# Minibinder variants against a bacterial proteic killer suppression protein

The target was a bacterial proteic killer suppression protein, possibly a single domain of it. Its binding site lay across helices and adjoining loops, combining arginines and asparagines with a few nonpolar side chains. All structures and outcomes here came from prediction, and none was measured.

Target sequence: MIVSFGSKDTEKIWNGERVKNLPIEIQQIGRRKLRMINNSQIWTDLRIPPSNRLEKLKGSEFNSIRINDQWRITFRWIDNNAHDVEIIDYH

Starting minibinder, 88 residues: MSSAEKKAFKAQEKPLKKLGIDLKELMKKADKDFKRDVYTAVKEYAASGAKDKKAFAGAAITIFNLVSGILELDDKTARELAKKAGLQ

The predicted pose of the binder on its target:
Amino acid sequence: MIVSFGSKDTEKIWNGERVKNLPIEIQQIGRRKLRMINNSQIWTDLRIPPSNRLEKLKGSEFNSIRINDQWRITFRWIDNNAHDVEIIDYH
Amino acid sequence: MSSAEKKAFKAQEKPLKKLGIDLKELMKKADKDFKRDVYTAVKEYAASGAKDKKAFAGAAITIFNLVSGILELDDKTARELAKKAGLQ
């Protein structure tokens, strides 16, 4: 489950609030992928769908799944929970 | 998608609805990236049903993961759907 967010904007998107700084389509896709993260029981569940392009970020505790070519969701996976979940601009 | 893939996809509407999964709604809410994922998952589900219990369970879990994200299911709804579908 998601237990913490890395940004206020990500928390707002999770709660269904619109934020000004991100494109609307990114918020819609991001919210759906946040639900996938929250509903995953083990971190390898996030390899599905393959479009997530699940990867562990080199040199960090963070994992990443893709929203599109420019945007990603990063998080730490600890004891079957997602920590510091954040939608980031990753060009 | 090929014509054969479209037919196999549509044939899964009734079986999936018995598990509580509305395939038409799922496709309506899917975006470009999720539509391909749904087609792939449903194709694997259709192919798994005649083979063995492991292949069937794996394909069903894949569809459940997609449904929970695409339909934005909350924790309680996702657990209830998994129980109804036999995935716990």

At the start, F34 on binder helix 3 rested against target R32, K33 and M36. The backbones of binder K29 and I70 hydrogen-bonded to target R32, and binder E72 formed salt bridges with target R31 and R32. Binder D37, T62 and L66 covered the target stretch containing I48, P49 and S51, while binder S68, L73, D75 and A78 met the target's N38 and N39 region.

All replacements were made in the binder. Each design was compared with the baseline, meaning the best design up to that point.

## The faces toward target R32 and P49

F34D/L66M was inferior to the start by the score. F34 had covered target R32, K33 and M36, and L66 on helix 4 had lain against target P49. The variant could not be placed reliably on the target. Aspartate removed a broad nonpolar surface and methionine swapped a branched side chain for a more flexible one, so either could have been responsible.

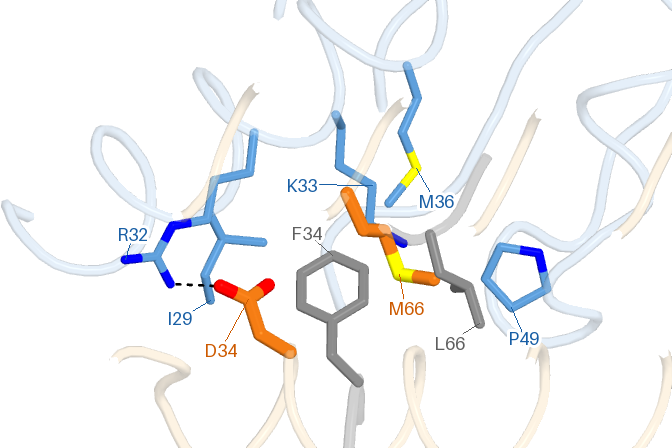
F34D/L66M near target R32, K33, M36 and P49, with old side chains in gray, new ones in orange and target residues in blue. Each close-up shows one of several predicted models, with close polar atoms joined by dashes; the text goes by what most predictions agree on, which may be fewer bonds.

K29E/T62D/D74E gave a poorer predicted binder, with no dependable binding mode. K29 on helix 2 had bonded to target R32 through its backbone, T62 on helix 4 had met target I48, and loop residue D74 had grazed target R35. A carboxylate beside isoleucine was a plausible liability, but T62D was not tested alone.

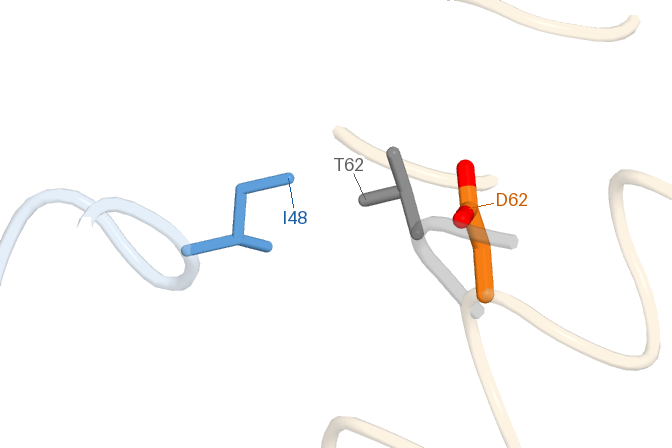
T62D beside target I48, with the variant laid onto the earlier design's pose.

D31A/F34L/R79V was inferior by the score. Binder D31, in a loop, had only brushed target I29 and R32, and R79 on helix 5 had lacked a consistent partner. Of these positions, F34 had been the most engaged, and leucine may have covered its patch less well. The variant's placement was too uncertain to confirm this.

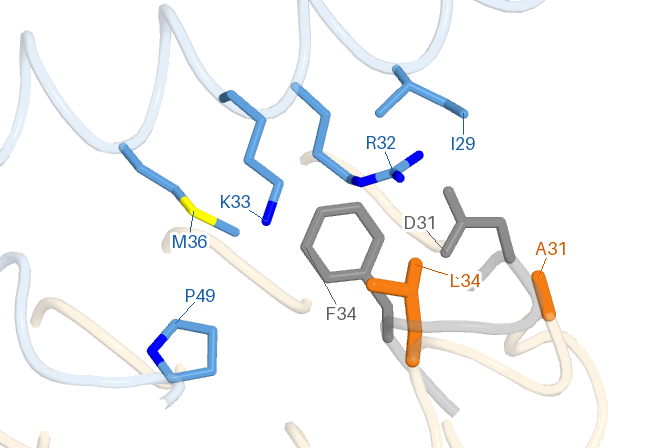
F34L and D31A with target I29, R32, K33, M36 and P49.

## Helix 5 and the contacts from helices 3 and 4

D75T alone made a poorer predicted binder. The aspartate on helix 5 had hydrogen-bonded to target N38, and with threonine the complex was no longer well defined. Threonine lacks the charge but can still form hydrogen bonds, so the old contact did not fully explain the result.

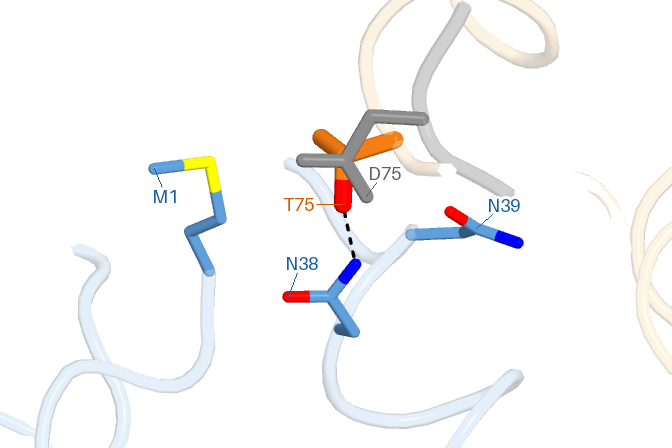
D75T with target M1, N38 and N39.

By the score, R79F was inferior to the baseline. Binder R79 had made no persistent target contact, yet the phenylalanine variant had no reliable position on the target. The contacts offered no explanation.

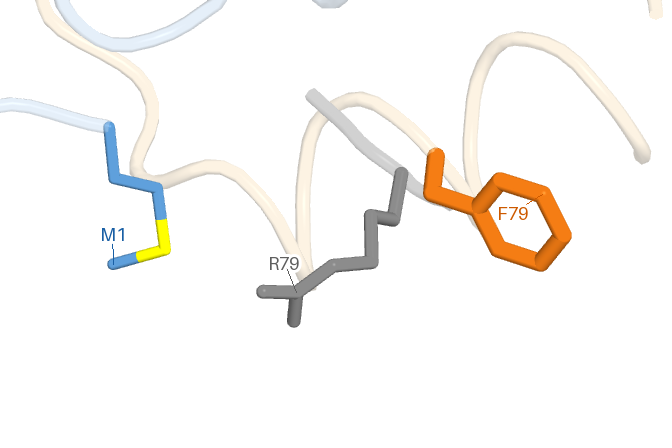
R79F near target M1, with the variant superimposed on the earlier design's pose.

The pair F34L/R79F produced a poorer predicted binder, whose docking was uncertain. It removed the aromatic ring from target R32, K33 and M36 and added one at a position without a steady partner. Since R79F had been unfavorable by itself, this design said little about leucine at 34. The start remained the baseline.

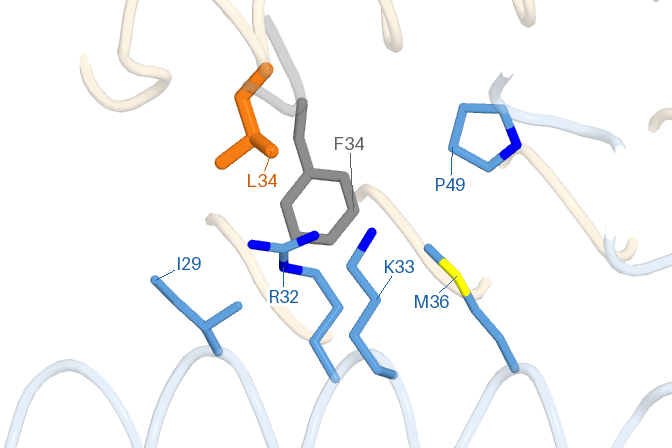
F34L with target I29, R32, K33, M36 and P49.

F34Q/G58K/D75T was superior by the score and became the baseline. Binder Q34 traded the ring's packing for a hydrogen bond to target R32. On helix 4, K58 reached target I48, where glycine had made no steady contact; lysine's long aliphatic stem can suit such a nonpolar neighbor. T75 kept the hydrogen bond to target N38 and also leaned on target M1.

Elsewhere, binder I61 met target D45, F64 settled against target N39, and S68 gained a hydrogen bond to that asparagine, while E72 lost its salt bridge to target R32. No single replacement could take the credit. D75T had been unfavorable alone, so either its effect depended on the others or they outweighed it.

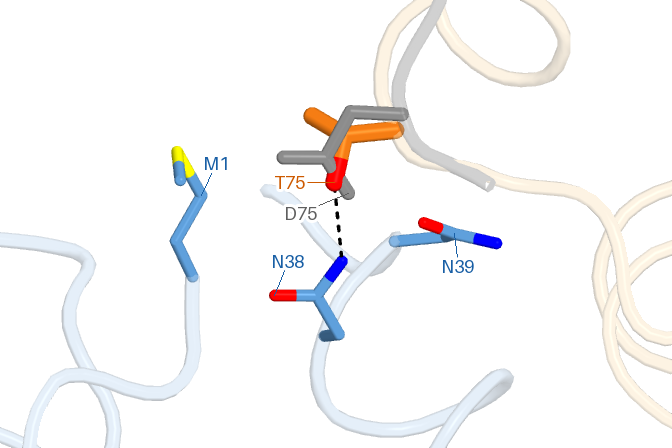
D75T shown beside target M1, N38 and N39.

## Around target S51, Q41 and R32

With D31A/D37E, the design was a better predicted binder, and both replacements were carried forward. Binder A31 brushed target R32 just as aspartate had. On helix 3, E37 retained the contact with target P49 and the hydrogen bond to target S51. The partners were unchanged, though glutamate's extra methylene may have let it reach them more comfortably. This pair alone could not separate the two effects.

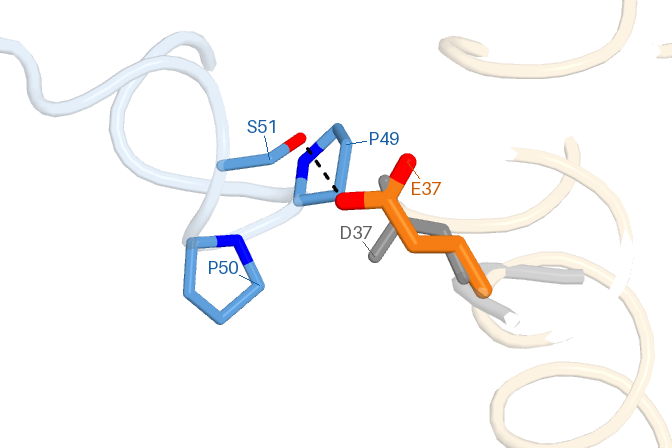
D37E with target P49, P50 and S51.

A82Y was far inferior by the score. The alanine on helix 5 had made only glancing contact with target Q41, and the tyrosine variant could not be positioned with confidence. A bulky ring probably needed more room than was available, either against the target or within the binder.

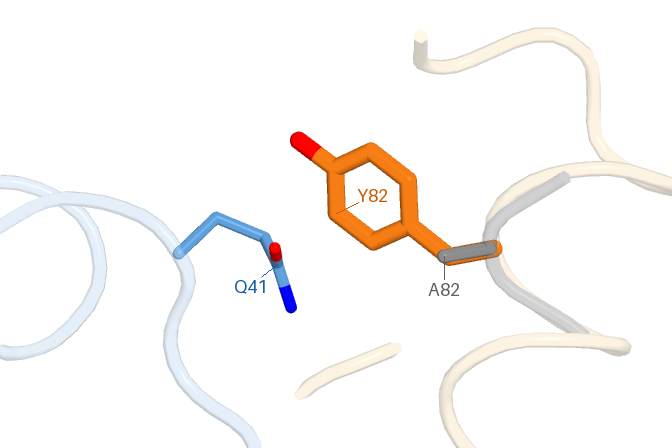
A82Y beside target Q41.

Q34E yielded a far better predicted binder and entered the baseline. Glutamine had hydrogen-bonded to target R32, whereas glutamate lay against that arginine and formed a salt bridge with it. The two side chains are nearly the same size, which pointed to charge complementarity as the reason. Helix 4 contacts also shifted: binder I61 gained target I48, and T62 moved from target I48 to P49.

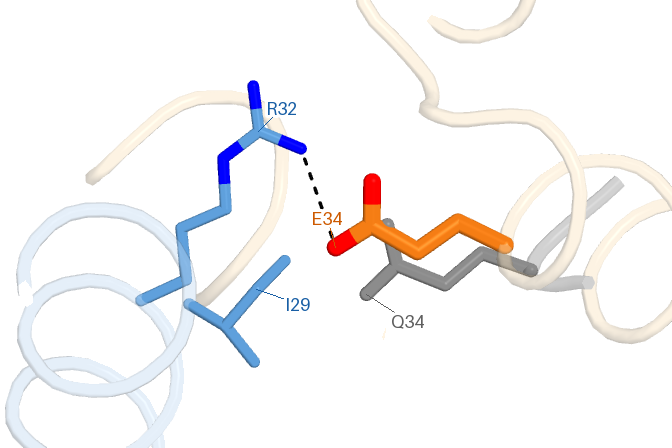
Q34E with target I29 and R32.

## Packing at target P49 and N39

L66Y made the design a far poorer predicted binder. Leucine on helix 4 had sat against the ring of target P49, a natural nonpolar pairing. With tyrosine, no trustworthy arrangement emerged. Its larger, rigid side chain may have crowded a space that leucine fitted.

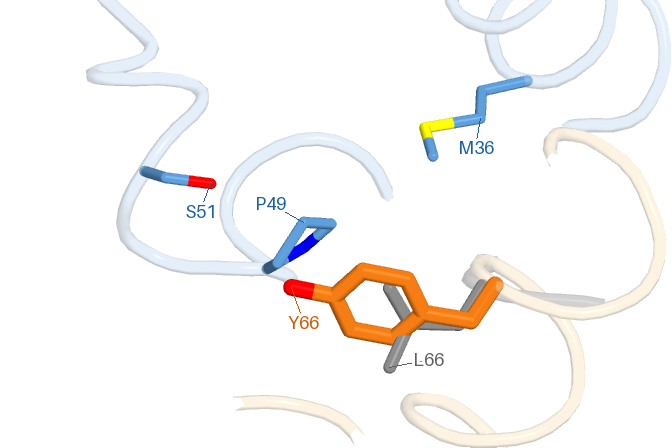
L66Y with target M36, P49 and S51.

By the score, A78L was far inferior, and the baseline stood. The alanine on helix 5 had rested on target N39, and the leucine variant lacked a well-defined complex. A methyl group likely allowed a close approach that the longer, branched side chain obstructed.

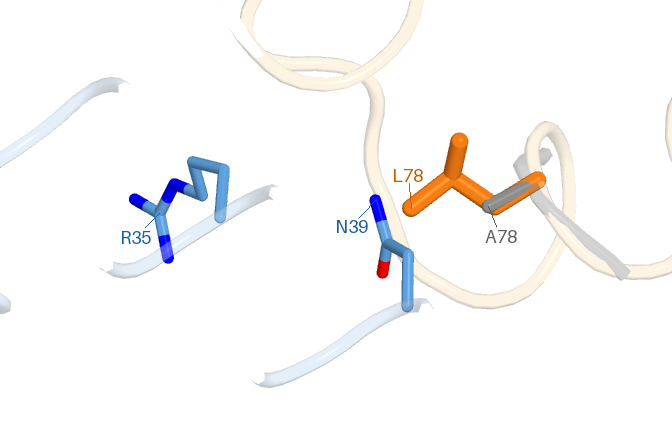
A78L near target R35 and N39, with the variant laid onto the earlier design's pose.

## Helix 3, its preceding loop and helix 4

E37D, a return to the starting residue, was inferior by the score. Both acids touched target P49 and hydrogen-bonded to target S51, so the difference presumably lay in reach or geometry. This comparison isolated position 37 and supported a contribution from glutamate in the earlier D31A/D37E pair. E37 was retained.

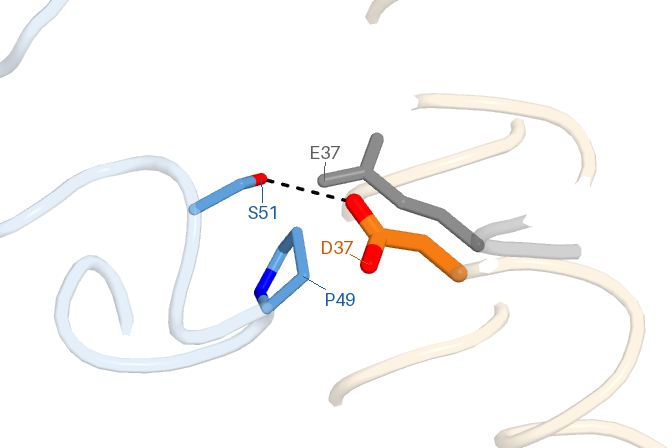
E37D with target P49 and S51.

A31D, also a return to the starting residue, gave a better predicted binder and became the baseline. Either side chain in this loop only skimmed target R32, so the contacts did not account for the gain. Longer-range attraction between aspartate and the basic target surface was one possibility. The result suggested that alanine had been carried along by D37E, although position 34 had changed in the meantime.

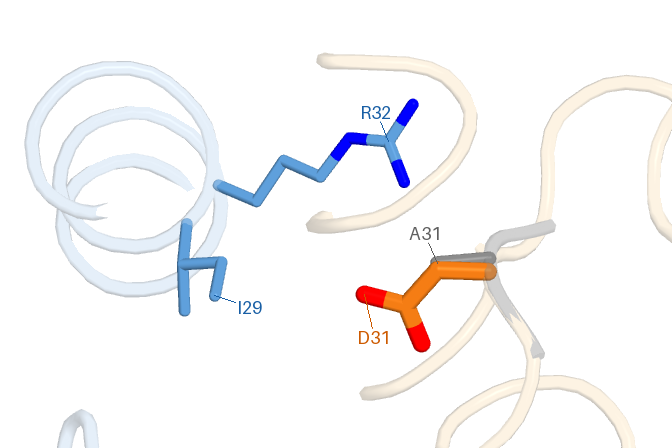
A31D with target I29 and R32.

E34R/E37D/R79L was far inferior by the score, and its placement was unresolved. In the baseline, E34 had paired with target R32, E37 had engaged target P49 and S51, and R79 had by then come to lie against target Q41. Arginine at 34 probably turned attraction into repulsion. However, E37D had already been unfavorable alone, and the share due to R79L was unknown.

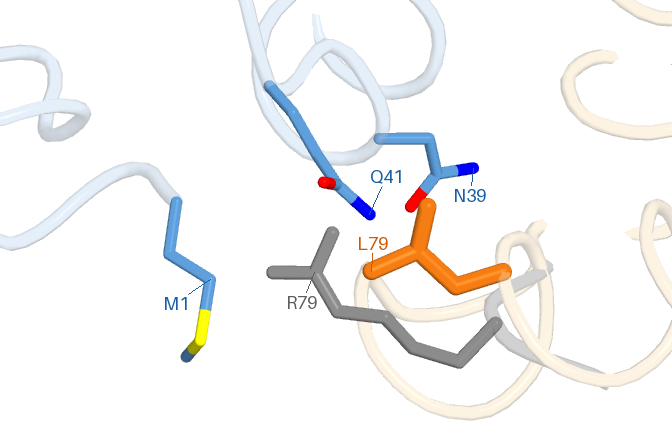
R79L near target M1, N39 and Q41, with the variant superimposed on the earlier design's pose.

D31L/E34K/F64I resulted in a far poorer predicted binder with no settled binding mode. Binder D31 had grazed target R32, E34 had formed a salt bridge with it, and F64 on helix 4 had covered target N39. Removing both acids and adding a lysine likely made this region a poor electrostatic match. Losing the aromatic ring could also have mattered.

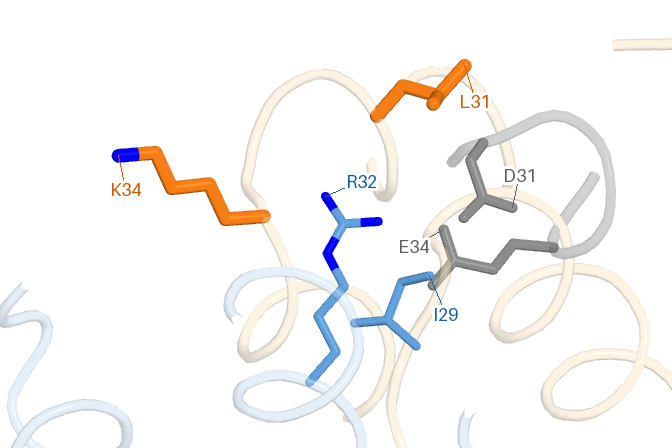
E34K and D31L near target I29 and R32, with the variant laid onto the earlier design's pose.

L66F proved far inferior by the score. Leucine's contact with target P49 gave way to a complex that could not be modelled with confidence. Phenylalanine lacks tyrosine's hydroxyl yet also fared badly, which suggested that ring size or shape was the shared problem.

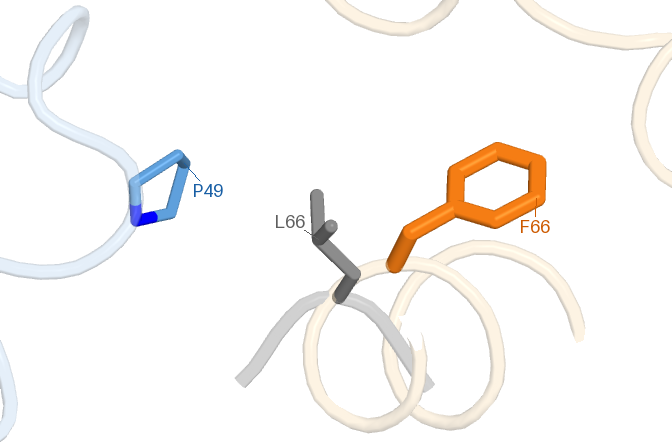
L66F beside target P49.

## The interface as a whole

The best design overall was the baseline established by A31D. It differed from the start by F34E/D37E/G58K/D75T and was a far better predicted binder, with a confidently modelled interface.

Final sequence: MSSAEKKAFKAQEKPLKKLGIDLKELMKKADKDEKREVYTAVKEYAASGAKDKKAFAKAAITIFNLVSGILELDTKTARELAKKAGLQ

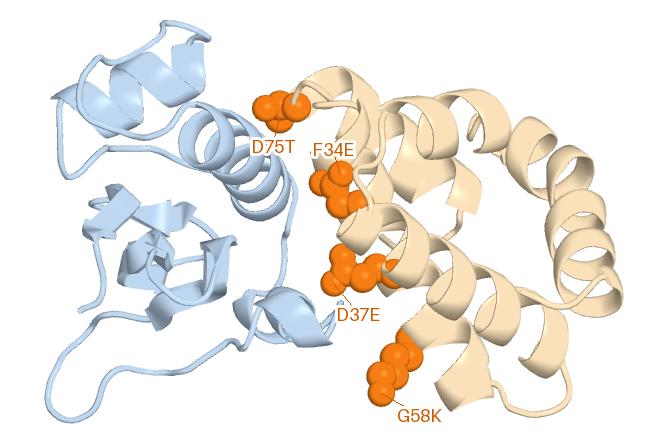
The whole final complex, with the target in pale blue, the binder in pale orange and side chains that differ from the start as orange spheres.

At the target's basic patch, the predictions favored acidic partners. The clearest case was binder E34 against target R32, with D31 preferred to alanine nearby. Binder E72 paired with target R31, and the K29 backbone bonded to target R32. Negative charge was no guarantee, since F34D/L66M had been inferior in the starting background.

Along the target stretch from D45 to S51, they favored glutamate over aspartate at binder position 37 and leucine over aromatic rings at 66. Binder K58, I61 and T62 supplied further packing, while N65 touched target M36 and hydrogen-bonded to the backbone of target D45 and I48. None of these supporting positions was varied alone.

Around target N38, N39 and Q41, the predictions favored keeping small alanines at binder positions 78 and 82. The modelled interface there also used hydrogen bonds from binder S68, T75 and the L73 backbone, with packing from F64 and R79.

The single replacements that the predictions most strongly disfavored were aromatic rings at binder position 66 and added bulk at 78 or 82, with phenylalanine at 79 also unfavorable. Positive charge at 34 and aspartate at 62 looked worth avoiding too, although that evidence came only from combined replacements.